Binder design against a nucleotide-binding universal stress UspA family protein from Actinomycetes

Target sequence: MATRVVVATDGSLESLEAARALPGLLDAAHVEEVLVVAVLSPTAAVPFRDEIGSAGRPSPGPDPTSPSYRQEAESAVAVVAAALEGWAARVRTQVRSGSAAAEIVEAAEEFRGDLIVLASGSKGLTKTVLLGSTALRVQHSAPCSVLVWRPTRT

Starting minibinder: MKKETVKEIKKILIKQAKAVIEDLEKGKKVRFWKDEEIMKKFNDRPRRLVKALINFMIFQLKKAPNPEEAKKVLEELIELFEEILSR

Modelled complex:
């Protein structure tokens, strides 16, 4: 069986943990390729601290397409991909722009993904920006199975 | 990747994290340029990975509400990165 897996990351530590959990959930022999996706979304963005510790003044949030947001997304997909290299035979990364749920679904369609993996998010198990409306919207429209990863209890 | 290289990358990450925390405590801009000179010790592939790890760490630290939470994030990130670097 040759499974094509989409791993979505919002740049959170929880999304990195989700990727690190995949070797315990999926057999690498059955995974053909992984696509790691991040979406630059102005509507989902938490205001990024502009030059931490600078003026400290309130300002309109940074342009979601600015280099700092893109640098964050690029670093996130690279780190998540690195966590999967050595386990999965092929790992690719992609940074997209737009609505998070729509772009994740479109990436899965274009990639011919068999599974989309989403993390629970950074603010605890009951609240995530990625998993609240994003997870429901992805599940509603996804062309394939969706796995919503939650941290295991110790 | 060799154990000696992992140790050096870990030292660089710790140094960068501490420098970021110090800058945050002083209200200064985060700086990366000293680390680029150190990264020249590495071949292209390890260098790209180290740069991605440093950037990821810095972005997580910028989200921290205070220096004490930033230090907790540092400890967690170093453990995660050590595992990634061991593959």
């Amino acid at each position: 069986m040759a499974t094509r897996v989409v791993v979505a990351t919002d740049g959170s530590l929880e999304s990195l943990e989700a990727a690190r959990a995949l070797p315990g959930l999926l057999d690498a022999a059955h995974v053909e390729e992984v696509l790691v996706v991040a979406v630059l979304s102005p509507t989902a963005a938490v205001p990024f601290r502009d030059e931490i510790g600078s003026a400290g003044r309130p300002s309109p949030g940074p342009d979601p397409t600015s280099p700092s947001y893109r640098q964050e997304a690029e670093s996130a997909v690279a780190v998540v991909a690195a966590a999967l290299e050595g386990w999965a035979a092929r790992v690719r990364t992609q940074v997209r722009s737009g609505s998070a749920a729509a772009e994740i679904v479109e990436a899965a369609e274009e990639f011919r993904g068999d599974l989309i993996v989403l993390a629970s998010g950074s603010k605890g198990l009951t609240k995530t920006v990625l998993l609240g409306s994003t997870a429901l919207r992805v599940q509603h429209s996804a062309p394939c199975s969706v796995l919503v990863w939650r941290p295991t209890r110790t | 990747m060799k154990k000696e290289t992992v140790k050096e990358i870990k030292k660089i990450l710790i140094k960068q994290a501490k420098a970021v925390i110090e800058d945050l405590e002083k209200g200064k801009k985060v700086r990366f340029w000293k680390d680029e000179e150190i990264m020249k010790k590495f071949n292209d592939r390890p260098r790209r990975l180290v740069k991605a790890l440093i950037n990821f760490m810095i972005f997580q630290l910028k989200k921290a509400p205070n220096p004490e939470e930033a230090k907790k994030v540092l400890e967690e990130l170093i453990e995660l990165f050590e595992e990634i670097l061991s593959r």

All structures and binding effects here come from computation, not measurement.

Round 1. The binder's R45 forms a salt bridge with target E85, L80 rests against target R20, and E69 has no stable contact. Do R45K, E69R and L80T leave predicted affinity intact? Result: Affinity actually increases, and this becomes the working design. K45 and T80 keep the same partners, and R69 stays clear. The binder shifts, bringing its A52 against target S75 and its E76 away from target E17. Easing that repulsion between acids may help, though no single change can be credited.

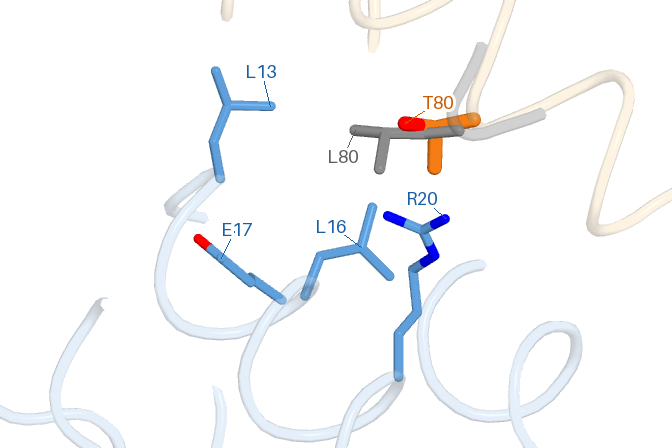
L80T near target L13, L16, E17 and R20, with the old side chain gray, the new one orange and target residues blue. These views use one predicted model apiece and draw its polar contacts as dashes; some don't hold up in repeat predictions, and the text doesn't count them.

Round 2. Binder A52, in helix 3, sits against target S75, while F32 and K62 have no lasting contact. In the model, do F32L, A52L and K62R tighten or loosen the complex? Result: They loosen it. L52 touches target S75 and A78, L32 grazes Q71, and R62 stays free. Extra contact brings no benefit here, perhaps because leucine crowds the target helix.

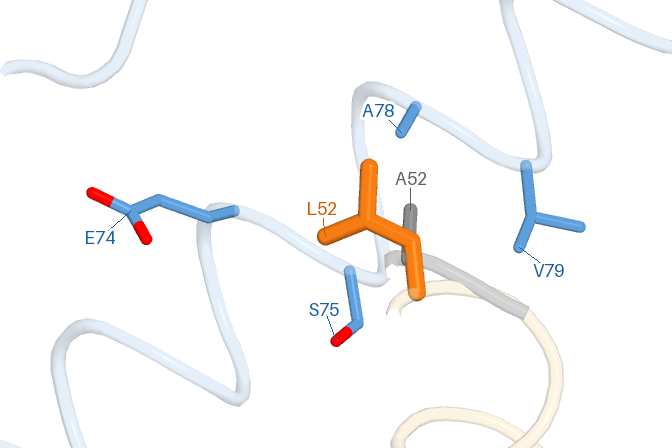
A52L beside target E74, S75, A78 and V79.

Round 3. Binder F56, in helix 3, lies against target G11, L13, L16, A76 and V79. F59 leans on target E72, and F81 brushes V79. Is the F56D, F59Y, F81M variant predicted to bind more strongly? Result: No, it appears to bind far more weakly, and no reliable placement emerges. The likeliest cause is aspartate at 56, whose charge would be costly to bury in a nonpolar patch.

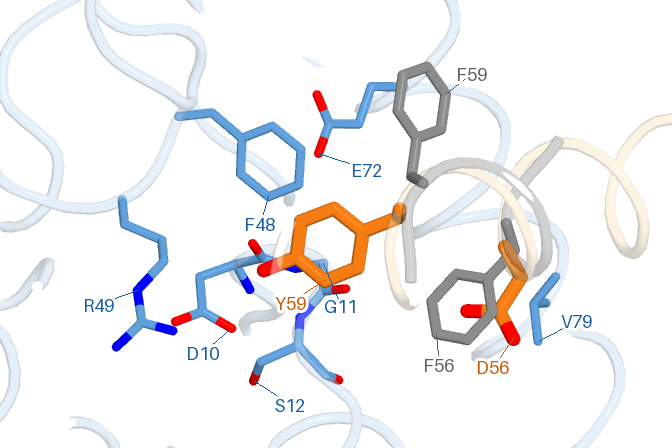
F56D and F59Y overlaid on the working design's pose, near target G11, S12, E72 and V79.

Round 4. Binder A52 touches target S75, I84 in helix 4 covers target A82 and A83, and loop residue V30 has no regular partner. Do V30S, A52V and I84V help or hurt predicted binding? Result: They hurt badly. V52 meets target A78 and V79, while V84 keeps only A83. The binder moves, its L53 leaving target V79 and its F56 and Q60 leaving L13, which E76 and T80 now touch. A branched side chain at 52 may push helix 3 out of position.

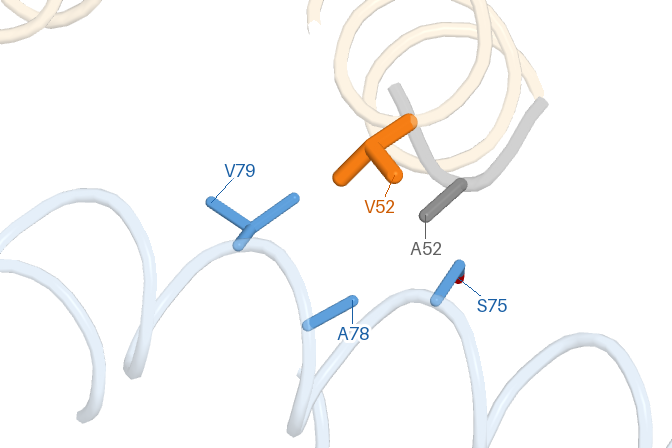
A52V with target S75, A78 and V79.

Round 5. Binder Q60 hydrogen-bonds to the backbone of target G11 and touches L13. F59 contacts target E72, and K29 is uninvolved. Do K29Q, F59M and Q60W strengthen the binder's modelled hold? Result: No, binding gets much weaker. M59 retains target E72, and W60 reaches S12, L13 and L125 but lacks the hydrogen bond. Binder F56 and L77 slip off target L13, suggesting that tryptophan displaces useful packing.

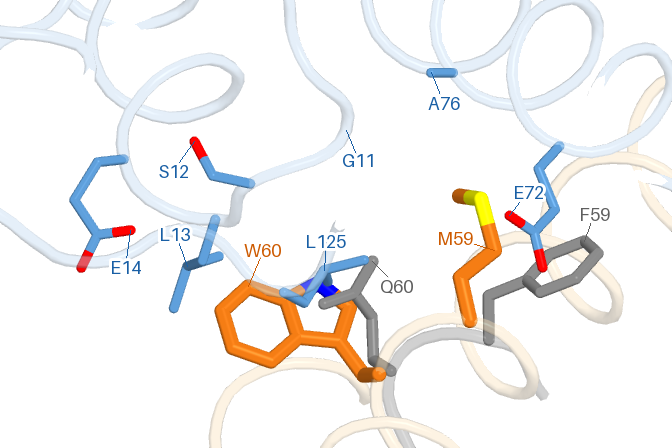
Q60W and F59M near target G11, S12, L13, E72 and L125.

Round 6. Binder F59 rests on target E72 and I84 on A82 and A83, while K29 has no steady partner. Do K29L, F59K and I84K preserve predicted affinity? Result: No, affinity drops sharply, and the model cannot dock the binder with confidence. Lysine at 59 might suit a nearby glutamate, so the stronger suspect is K84, a charge facing nonpolar alanines.

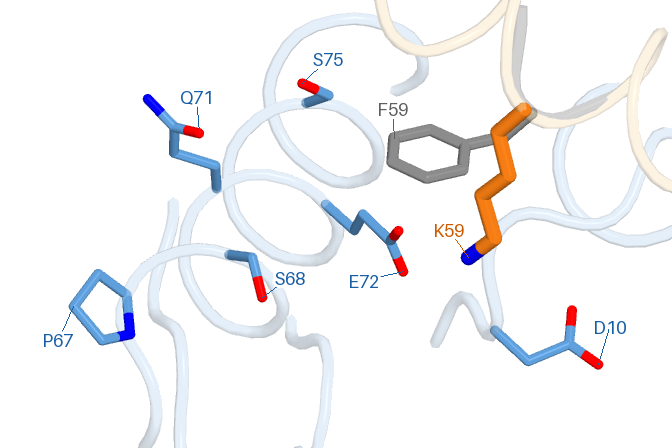
F59K with target P67, Q71, E72 and S75.

Round 7. In binder helix 4, L77 touches target L13, E83 forms a salt bridge with R20, and I84 covers A82 and A83. Do L77F, E83Y and I84V tighten or loosen the computed complex? Result: They loosen it greatly. F77 loses contact, and Y83 trades the salt bridge for packing against target A83. V84 keeps its partners, but binder T80 moves from target R20 to L16, and R87 loses its hydrogen bond to the target's A83 backbone. Losing these polar anchors probably contributes.

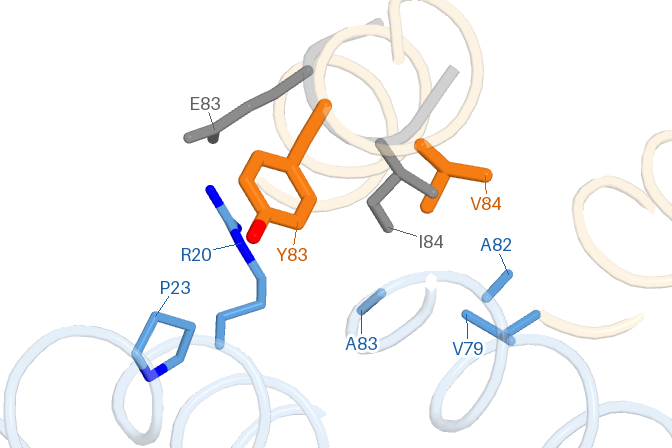
I84V and E83Y near target R20, V79, A82 and A83.

Round 8. Binder N55 skims target S75, I84 contacts A82 and A83, and D35 is off the interface. Is the D35S, N55L, I84V variant expected to bind more strongly? Result: No, it appears to bind more weakly. L55 lightly touches target P67 and S75, and V84 retains both alanines. The binder shifts and its F56 leaves target L13. That loss may matter, but the contacts do not show which change causes it.

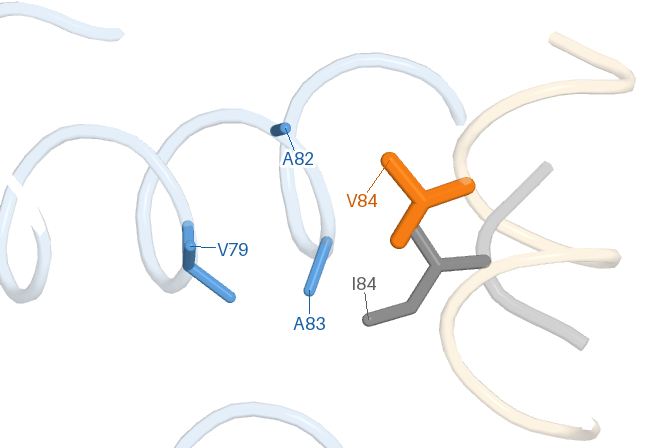
I84V beside target V79, A82 and A83.

Round 9. Binder V73 grazes target L13, T80 lies against R20, and R87 hydrogen-bonds to the backbone of A83. Do V73W, T80Q and R87G help or hurt in the model? Result: They hurt. W73 packs against target L13, and Q80 reaches L16 and hydrogen-bonds to R20. However, G87 loses its bond, binder F56 leaves target L13, and binder E76 returns near target E17. These losses and the renewed repulsion seem to outweigh the gains.

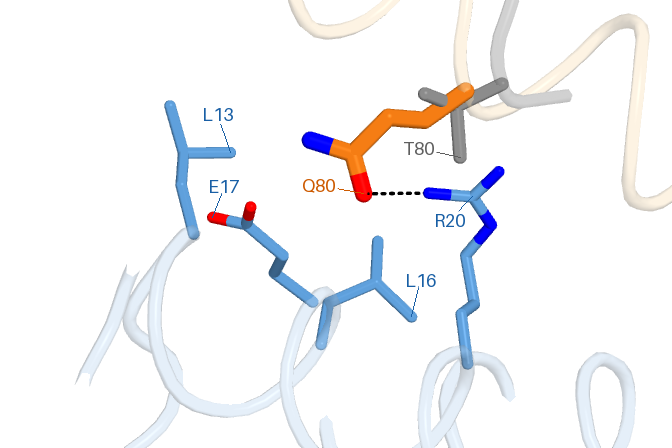
T80Q with target L13, L16, E17 and R20.

Round 10. Binder L53 contacts target V79, F59 contacts E72, and R87 bonds to the A83 backbone. Do L53H, F59N and R87L strengthen the predicted hold on the target? Result: No, binding gets far weaker. H53 and N59 keep their partners, but L87 has none. Binder F56 and Q60 leave target L13, I84 leaves A82, and E76 approaches E17. A polar histidine against valine and the missing hydrogen bond are both plausible causes.

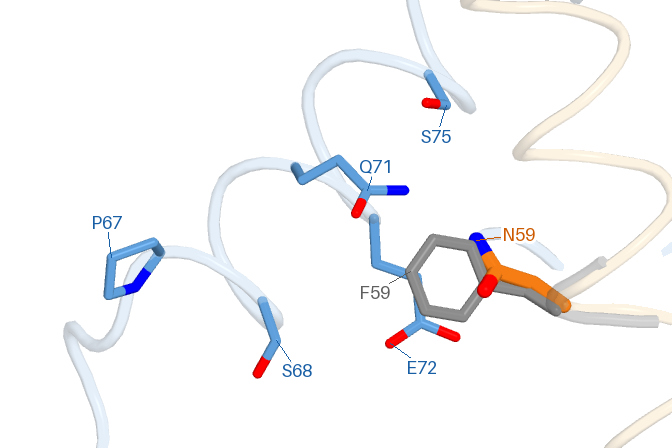
F59N near target P67, Q71, E72 and S75.

Round 11. Binder A52 sits on target S75, while loop residues R31 and F32 make no stable contact. Does predicted affinity survive R31L, F32R and A52V? Result: No, affinity drops. The loop pair stays clear, and V52 touches target S75 and A78. Binder E76 nears target E17 and, as in round 4, binder L53 comes off target V79. This again suggests that position 52 needs to be small.

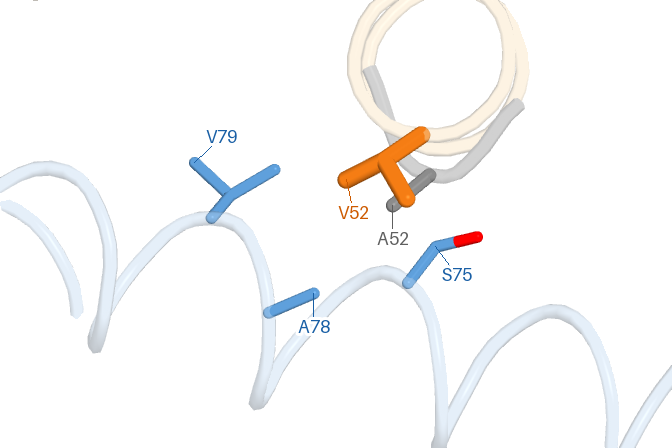
A52V against target S75, A78 and V79.

Round 12. Binder F56 fills the patch around target L13, L16 and V79, Q60 bonds to the G11 backbone, and T80 touches R20. In the model, do F56I, Q60G and T80H tighten or loosen the complex? Result: They loosen it severely, leaving no dependable binding arrangement. Isoleucine probably cannot cover what the aromatic ring does, while glycine removes the hydrogen-bonding side chain and tends to destabilize helices.

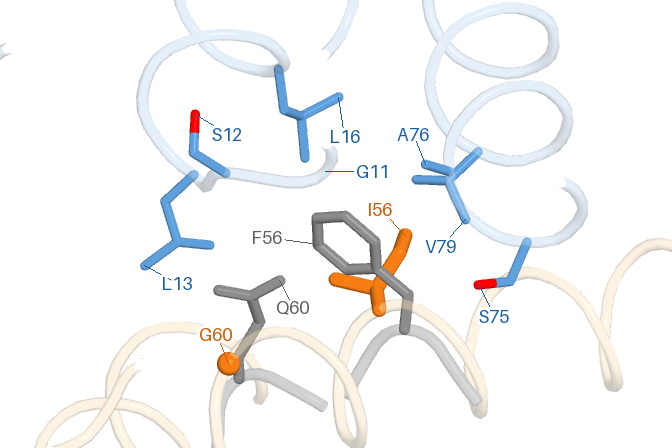
F56I and Q60G overlaid on the working design's pose, near target G11, L13, L16, A76 and V79.

Round 13. Binder K63 forms a salt bridge with target E72, N55 skims S75, and F32 has no lasting contact. Is the F32M, N55L, K63R variant predicted to bind more strongly? Result: Yes, it appears to, and it becomes the working design. R63 keeps the salt bridge, L55 settles against target P67, and M32 brushes T65 and P67. Nonpolar contact with this loop and arginine's broader charged group may both help. N55L also appears in the weaker variant of round 8, so it is no guarantee by itself.

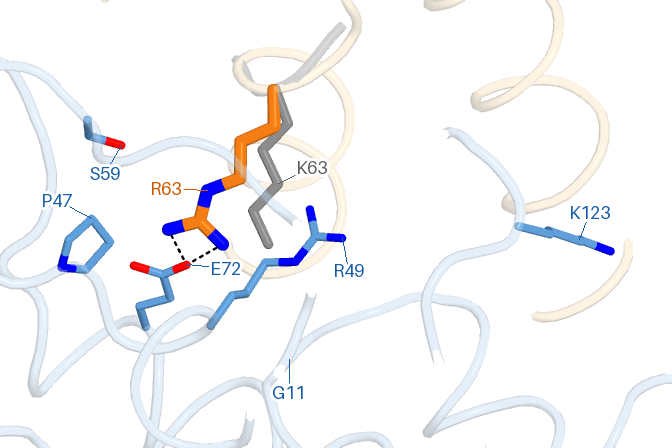
K63R with target G11, R49, E72 and K123.

Round 14. Binder F59 touches target E72, E76 grazes L13, and E83 pairs with R20. Do F59H, E76F and E83W help or hurt computed binding? Result: They hurt greatly. The binder shifts, with H59 still on target E72, F76 against L13 and E17, and W83 against A83. As in round 7, an aromatic residue at 83 removes the salt bridge, a likely part of the cost.

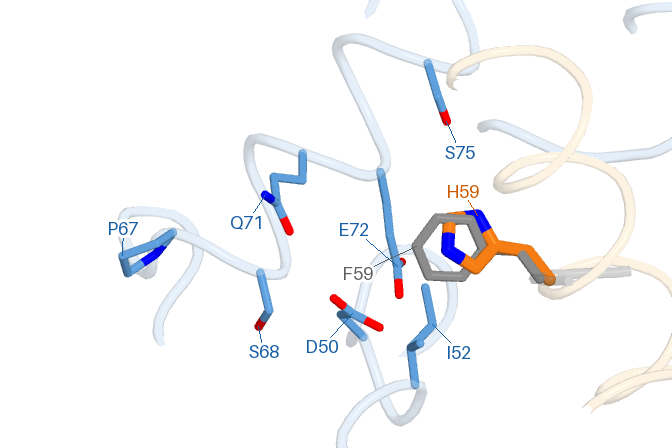
F59H beside target P67, Q71, E72 and S75.

Round 15. Binder L49 lightly touches target A82, F56 occupies the patch around L13, L16 and V79, and I84 covers A82 and A83. Do L49F, F56R and I84V strengthen the modelled hold? Result: No, binding gets much weaker, and the binder's placement is uncertain. Arginine would bring charge into a nonpolar site. All three replacements of F56 share this outcome, though none comes alone.

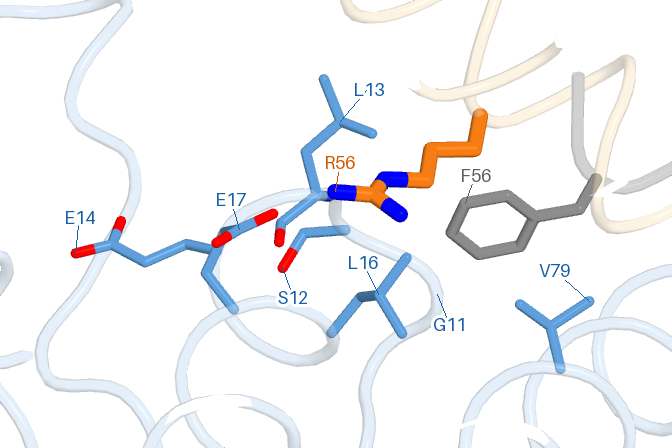
F56R overlaid on the working design's pose, near target G11, L13, L16 and V79.

Round 16. Binder K29 brushes target D63, F59 rests on E72, and E76 grazes L13. Do K29E, F59N and E76V leave predicted affinity intact? Result: Yes, it is about the same, and the working design is kept. N59 and V76 retain their partners, while E29 has none. Binder L55 gains target Q71 and E72, and A52 gains a backbone hydrogen bond to S75, perhaps offsetting the loss of Q60, V73 and L77 from target L13. Position 59 apparently can do without a ring, which points to the other changes in round 10.

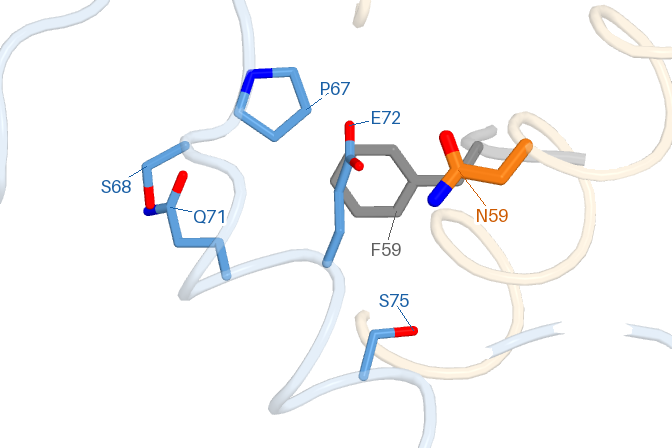
F59N with target P67, S68, Q71, E72 and S75.

Round 17. Binder M32 skims target T65 and P67, F59 touches E72, and E76 brushes L13. Do M32I, F59Y and E76W tighten or loosen the modelled complex? Result: They loosen it. I32 loses the target loop, Y59 stays on E72, and W76 spreads over L13, L16 and E17. The contacts offer no clear explanation, although a large aromatic at 76 also accompanies the drop in round 14.

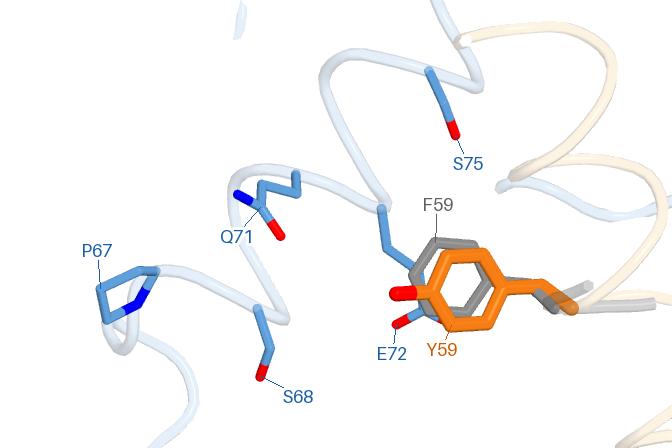
F59Y near target P67, Q71, E72 and S75.

The best design comes from round 13. It carries R45K, E69R, L80T, F32M, N55L and K63R, and is predicted to bind far better than the start.

Final sequence: MKKETVKEIKKILIKQAKAVIEDLEKGKKVRMWKDEEIMKKFNDKPRRLVKALILFMIFQLKRAPNPERAKKVLEELIETFEEILSR

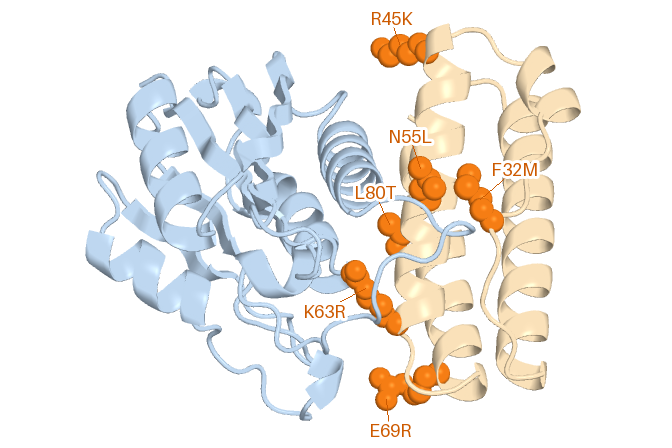
The final complex, with the target pale blue, the binder pale orange and side chains that differ from the start as orange spheres.

The predictions favor a nonpolar center built on binder F56, which covers target G11, L13, L16, A76 and V79. Around it they favor a small residue at binder 52 and aliphatic side chains at 53 against target V79, at 55 against P67, at 73 and 77 against L13, and at 84 against A82 and A83.

At the edges, they favor matched polar groups: binder R63 with target E72, T80 and E83 with R20, K62 with S66, and Q60 and R87 with the backbones of G11 and A83. Binder position 59 can accept asparagine.

Since changes always come in groups, the cautions are inferences. The predictions argue against replacing the binder's F56 or Q60, enlarging A52, shortening or charging I84, giving up R87, and placing aromatics at 76 or 83. Added bulk is repeatedly a poor trade when it comes with binder F56 leaving target L13.